Scientist: The target is a dienelactone hydrolase domain-containing protein: MNLVLVSDIFGKTAALKALAEELNAQSIVEPYGGVDMAFNSEQQAYEYFSQHIGLDEYVAILQKAIKPLAGNIILVGFSVGASAIWSMSAHPAIKTIVKGICFYSSQIRHHTELNSAFEIELIFPHYEQHFDVKALQAKLATKPNVSAKCVDYLHGFMNPHSNNFNQCAYDETLTVLSNKLI

The starting minibinder is: MKISFPNYDAMTREKLLEVLPFLIRHFIDVLENGKDIYRSDYGEFDEDVTFTKADRLEFIIADMREVIKALKK

The predicted pose of the binder on its target:
Amino acid sequence: MNLVLVSDIFGKTAALKALAEELNAQSIVEPYGGVDMAFNSEQQAYEYFSQHIGLDEYVAILQKAIKPLAGNIILVGFSVGASAIWSMSAHPAIKTIVKGICFYSSQIRHHTELNSAFEIELIFPHYEQHFDVKALQAKLATKPNVSAKCVDYLHGFMNPHSNNFNQCAYDETLTVLSNKLI
Amino acid sequence: MKISFPNYDAMTREKLLEVLPFLIRHFIDVLENGKDIYRSDYGEFDEDVTFTKADRLEFIIADMREVIKALKK
């Protein structure tokens, strides 16, 4: 069983590399060619991602990265990375994806019509500023292959670069993810 | 429109020289395979902003210019 992490808008940071090492992840998918872009803020990272990459390009990057991988795969994505997993889930490049775990995807609200070809667990934050996340969770929970829940943490709770980083949530999630790899 | 840049002044020379190949590959990919129109797709801010292919190519050129500027320091 091989774990693949799919980064948020910050890309391949030292923190994400540390998480990958802790989980013994096979690889990290990220939008910036393997470069740590050293963004100063979430706003800067958002603007850069929006201007240079975008969700559709990131979906293509994800599909290309997983296509040569051998064996069964679990995808774990954060924010826009979670949205990329969802967006490709109806037509994955390979058939060996066992599960996707999607943390605080926002763009999924624009793609609720998609039906995933593999098991997806959606983990939404307590609150999202721009949409009713509980209504979204309830809608998506009725779909085939989907489990969806809201947690008591905010968007970005797994990323130390986020204003919403939560160490307790990080440690709990690390334990849960480690058990799923077995 | 304000063009966003990574913190290139904080990067080592070696890191900056890794950024340039990425930008060149990305430029070629956008040129050859890119869409004519892109919408803003980061939902935290929920902006309804669009970019043309030419806009995206211009952003990449501006980014390369800033990397070279940092390399000259």

All structures and outcomes here are computed predictions, unverified by measurement.

What are the binder mutations Lys2Tyr, Arg56Thr and Asp63Ile together likely to do to binding?

Colleague: Likely diminish it greatly. Originally, Lys2's backbone hydrogen-bonds to target Gln51, Arg56 to the backbone of target Ser50, Gln51 and Ile53, and Asp63 to target Tyr48. The variant has no reliable pose, and no single mutation can be blamed.

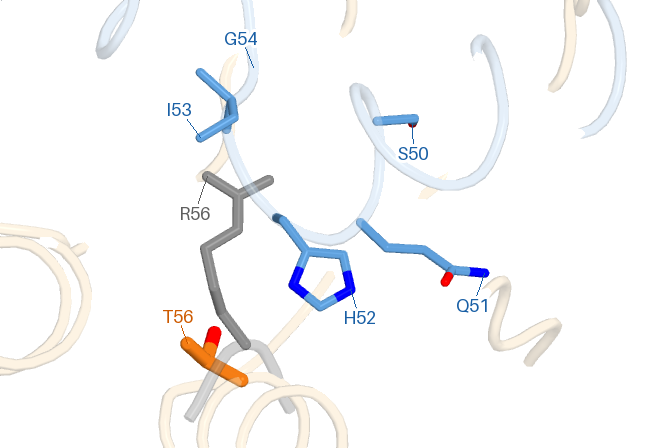
Arg56Thr, overlaid on the earlier pose near target Ser50 to Gly54, with the old side chain gray, the new orange and target residues blue. Here and below, any dashes link polar atoms that lie close in one sampled model; a bond that most other predictions lack is treated as absent in the text.

Scientist: Does the Ile3Val, Arg56Tyr variant lose or gain predicted affinity relative to the running best?

Colleague: It loses a great deal, with no dependable pose. Ile3 only grazes target Gln51, so I suspect helical position 56 more: tyrosine lacks arginine's charge and multiple hydrogen-bond donors.

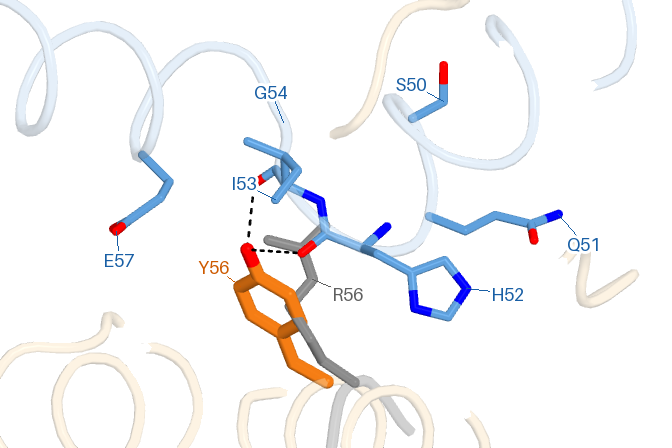
Arg56Tyr near target Ser50 to Gly54 and Glu57.

Scientist: Is Asp63Gly worth pursuing for binding?

Colleague: No, it's predicted to bind far worse, and its placement becomes uncertain. Glycine removes the side chain that hydrogen-bonds to and rests against target Tyr48, and may also loosen the binder's second helix.

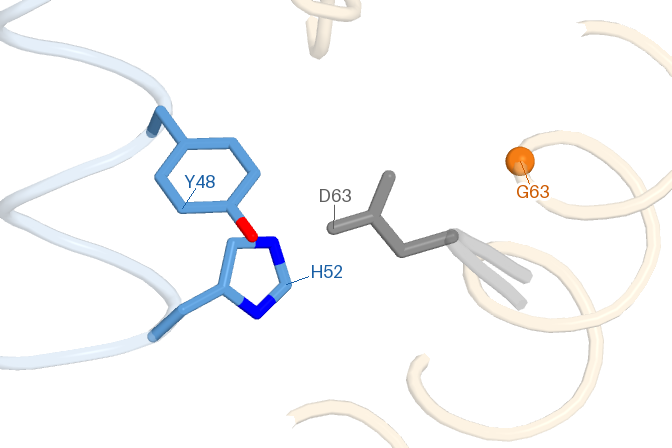
Asp63Gly near target Tyr48 and His52.

Scientist: What's Phe22Trp likely to do to binding?

Colleague: Likely enhance it, so it becomes the running best. Both rings lie against target Tyr32 and Gly33 from the binder's first helix. The larger indole may cover that patch better, though it gains no new partner, and binder His26 stops packing against target His52 and Ile53.

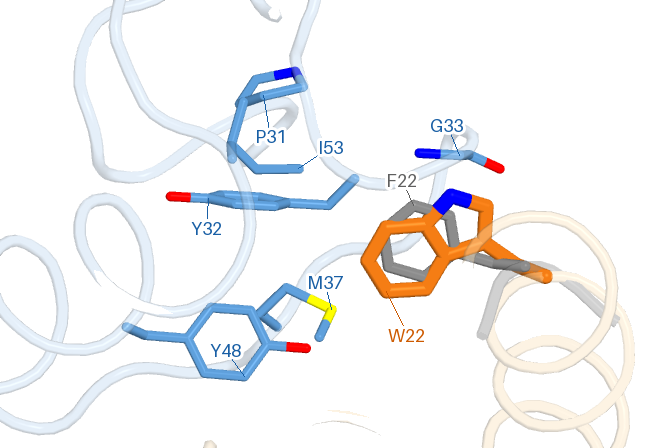
Phe22Trp near target Tyr32, Gly33, Met37 and Tyr48.

Scientist: Does Phe5His with Tyr42Glu lose or gain affinity?

Colleague: Neither is predicted, so the running best stays. His5 keeps the backbone hydrogen bond to target Gln44. Loop position 42 trades packing against target Ile9 and Tyr46, and a hydrogen bond to target Ser79, for a bond to target Gln107. The changes may offset each other.

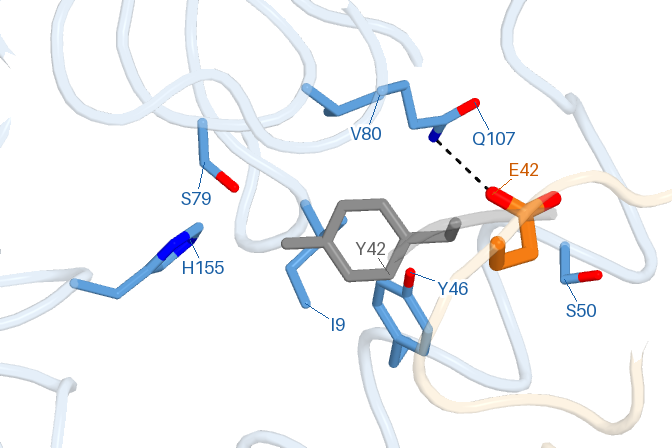
Tyr42Glu near target Ile9, Tyr46, Ser79 and Gln107.

Scientist: Is Phe45Lys with Arg56Tyr worth pursuing?

Colleague: No, predicted binding is far worse. Lys45 gives up ring packing against target Glu42, Gln43 and Tyr46 for a backbone bond to target Arg109. Tyr56 still touches target His52 and Ile53 but loses the bonds to target Ser50 and Gln51. Either could matter.

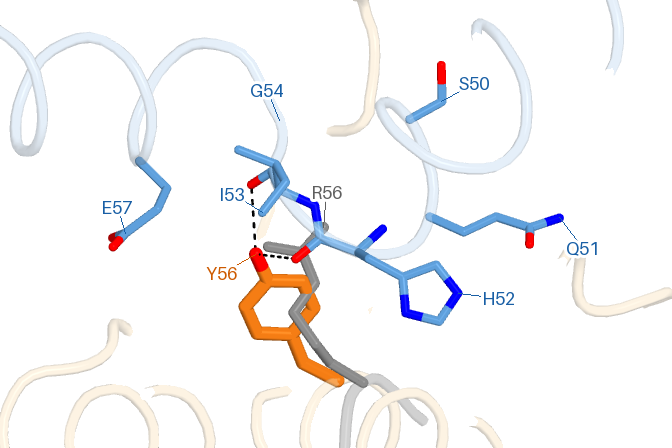
Arg56Tyr beside target Ser50, Gln51, His52 and Ile53.

Scientist: What are Asp29His and Glu44Phe likely to do?

Colleague: Likely enhance binding, and both carry forward. Asp29 sits near target Glu57, and Glu44 near target Glu42, pairing like charges. His29 instead hydrogen-bonds to that Glu57, while Phe44 lies against target Gln43 and Tyr46, keeping its backbone bond to target His130. Relieving repulsion plausibly helps, though the credit can't be divided.

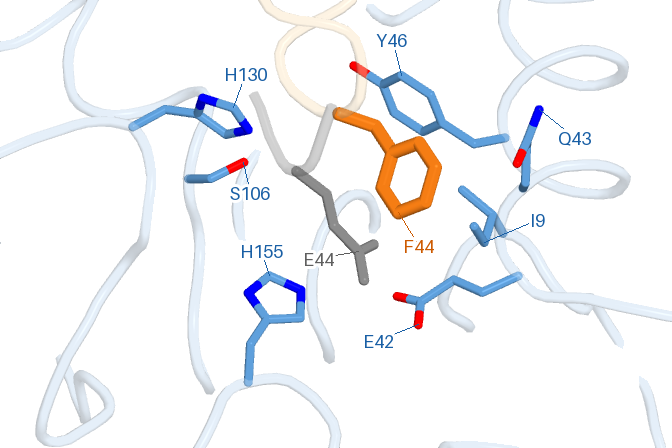
Glu44Phe near target Glu42, Gln43, Tyr46 and His130.

Scientist: Does Ser4Arg with Asp41Gly lose or gain affinity?

Colleague: It's predicted to lose affinity. Arg4 forms a salt bridge with target Glu47 but gives up serine's contacts with target Gln44 and Tyr48. Gly41 loses a salt bridge to target Arg109 and a backbone bond to target Tyr46. The new charge pair apparently doesn't compensate.

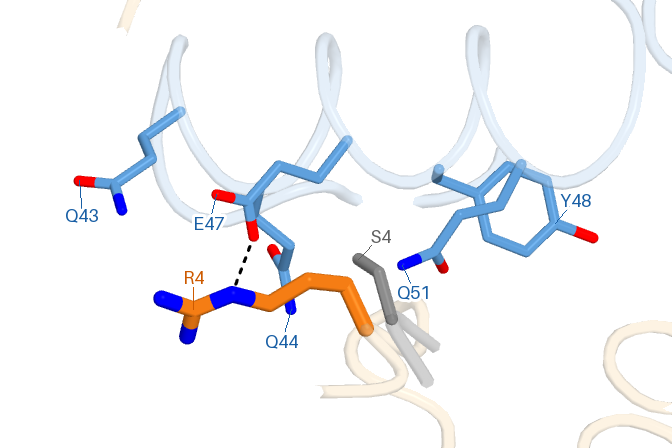
Ser4Arg near target Gln44, Glu47 and Tyr48.

Scientist: Is Pro6Val with Asp63Leu worth pursuing?

Colleague: No, it's expected to bind far worse, without a trustworthy pose. Pro6 nestles against target Met37, Phe39 and Tyr48, and probably stiffens its loop. Leucine cannot make Asp63's hydrogen bond to that same tyrosine, so both mutations may disturb one patch.

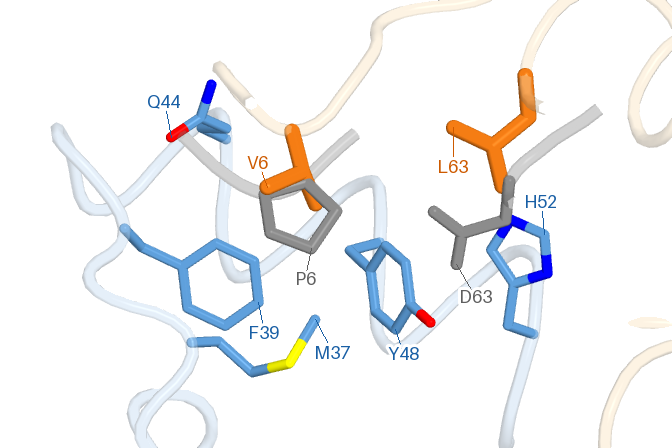
Pro6Val and Asp63Leu near target Met37, Phe39, Tyr48 and His52.

Scientist: What are Ser4Lys and Lys35Arg likely to do?

Colleague: Likely diminish binding sharply. Arg35 preserves the salt bridge to target Asp56. Lys4 still touches target Glu47 but loses target Gln44, Tyr48 and Gln51, and binder Asp41 loses its bridge to target Arg109. A long side chain at position 4 may displace the loop.

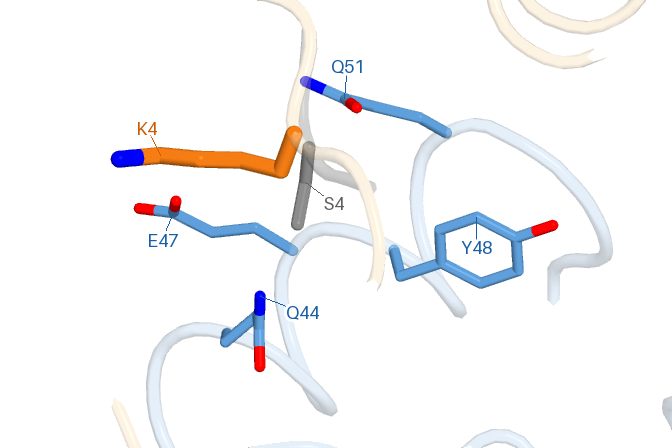
Ser4Lys near target Gln44, Glu47, Tyr48 and Gln51.

Scientist: Does the Lys2Arg, Leu23Val, Phe45Thr variant lose or gain affinity?

Colleague: It gains predicted affinity and becomes the running best. Arg2 keeps the backbone bond to target Gln51 and adds a salt bridge to target Glu47. Leu23 only brushes target Tyr48 and Phe45 rests on target Gln43; their replacements make no lasting contact, while binder Trp22 now reaches target Tyr48. The bridge is a plausible contributor, but isn't isolated.

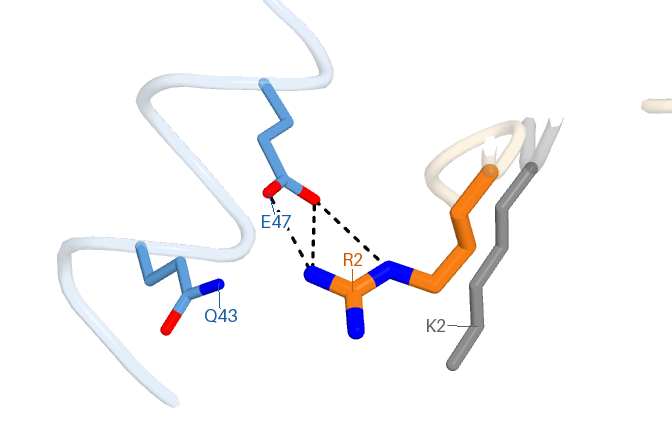
Lys2Arg near target Gln43 and Glu47.

Scientist: Is His26Arg worth pursuing?

Colleague: Not for binding; the prediction is about unchanged. Arginine keeps the hydrogen bond to target His52's backbone but loses histidine's other bond and packing with that residue, which seem dispensable.

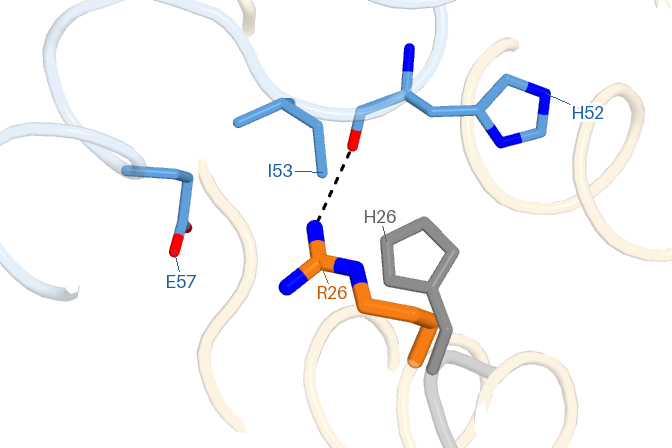
His26Arg near target His52, Ile53 and Glu57.

Scientist: What's Ser4Ala likely to do?

Colleague: Likely little. Alanine loses the hydrogen bond to target Gln44 but still fits against target Glu47 and Tyr48, with its backbone bonded to target Gln51. Small size seems to matter more than the hydroxyl.

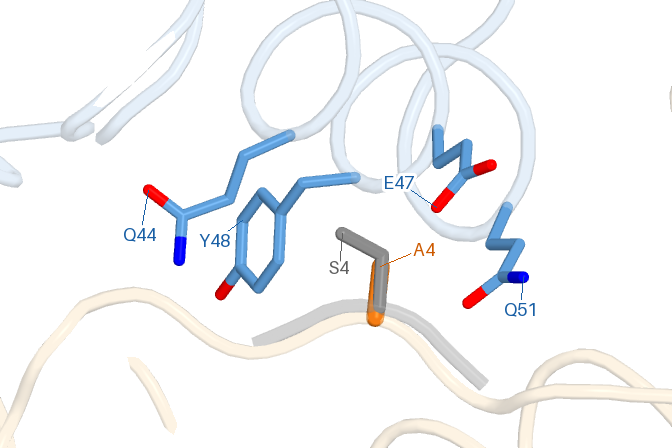
Ser4Ala near target Gln44, Glu47, Tyr48 and Gln51.

Scientist: Does Ser4Ala with Phe51Tyr lose or gain affinity?

Colleague: Neither, by prediction. Ala4 behaves as before, and on the binder's second strand Tyr51 lies against target Ser50 and Gln51 as phenylalanine does. Its hydroxyl finds no target partner.

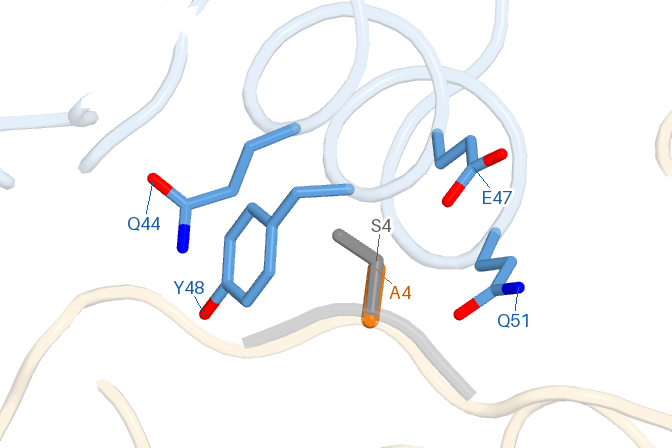
Ser4Ala beside target Glu47, Tyr48 and Gln51.

Scientist: Is the Arg2Lys, Lys15His, His26Arg variant worth pursuing?

Colleague: No, it's predicted to bind worse. Lys2 loses the salt bridge to target Glu47. His15 keeps lysine's contacts with target Asp36, and Arg26 holds target His52's backbone while shifting its packing to target Ile53. His26Arg alone is neutral, so suspicion falls elsewhere, particularly on the lost bridge.

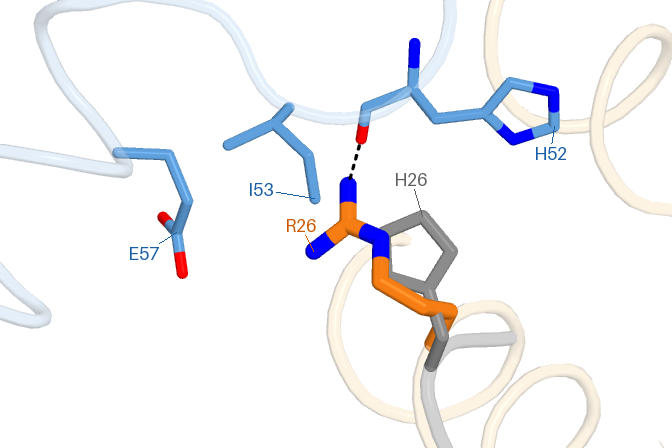
His26Arg beside target His52, Ile53 and Glu57.

Scientist: What's Lys15His alone likely to do?

Colleague: Likely nothing much. Like lysine, histidine touches target Asp36 and hydrogen-bonds to its backbone. That further implicates Arg2Lys in the previous variant, although a combined effect remains possible.

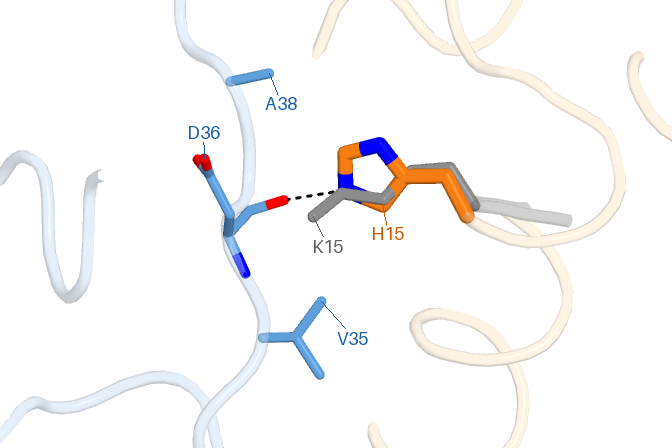
Lys15His near target Val35, Asp36 and Ala38.

Scientist: Does the Ser4Trp, Phe5Ser, Val19Trp variant lose or gain affinity?

Colleague: It loses heavily in the prediction, and has no credible pose. Tryptophans replace small residues lying against target Glu47 and Tyr48 (position 4) and target Val35 (position 19), so crowding is plausible. Phe5 bonds to target Gln44 through its backbone, but losing its ring could still unsettle the loop.

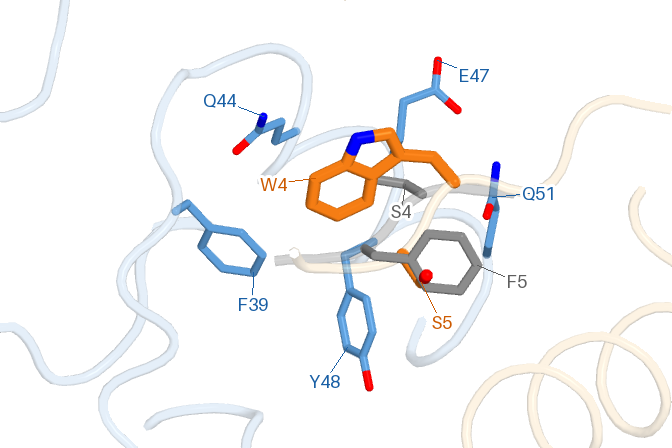
Ser4Trp and Phe5Ser near target Phe39, Gln44, Glu47 and Tyr48.

Scientist: Which design is best overall?

Colleague: The one carrying Lys2Arg, Phe22Trp, Leu23Val, Asp29His, Glu44Phe and Phe45Thr, predicted to bind far better than the start, with a confidently modelled interface: MRISFPNYDAMTREKLLEVLPWVIRHFIHVLENGKDIYRSDYGFTDEDVTFTKADRLEFIIADMREVIKALKK

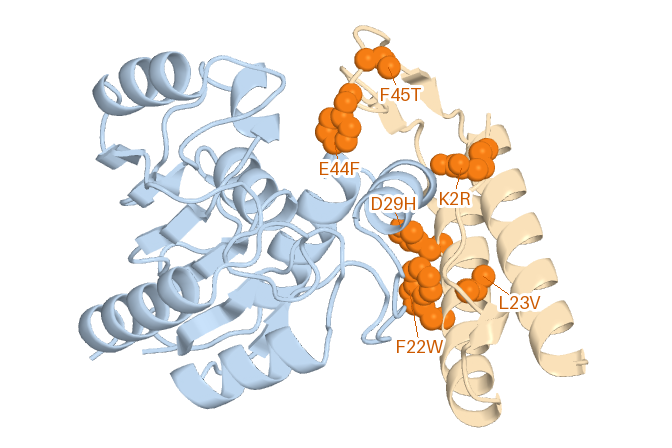
The whole final complex, target pale blue and binder pale orange, with side chains that differ from the start as orange spheres.

Scientist: What does this target want from a binder?

Colleague: The predictions favor a close fit around target residues 44 to 53. On the binder, that means a small residue at position 4, Pro6 against target Met37, Phe39 and Tyr48, Asp63 bonded to target Tyr48, and Arg56 bonded to target His52's backbone. Tryptophan at 22 suits target Tyr32 and Gly33.

They also favor matching charges: binder Arg2 by target Glu47, binder Asp41 by target Arg109, and, in place of acids, histidine at 29 by target Glu57 and phenylalanine at 44 against target Tyr46. Binder positions 15, 26 and 51 tolerate the similar residues tried.

Avoid acids facing the target's glutamates, bulk at position 4, and replacing Arg56 or Asp63. Of all these preferences, only Trp22, Asp63 and the tolerance of Ala4, His15 and Arg26 rest on single mutations; the others are inferred from combinations.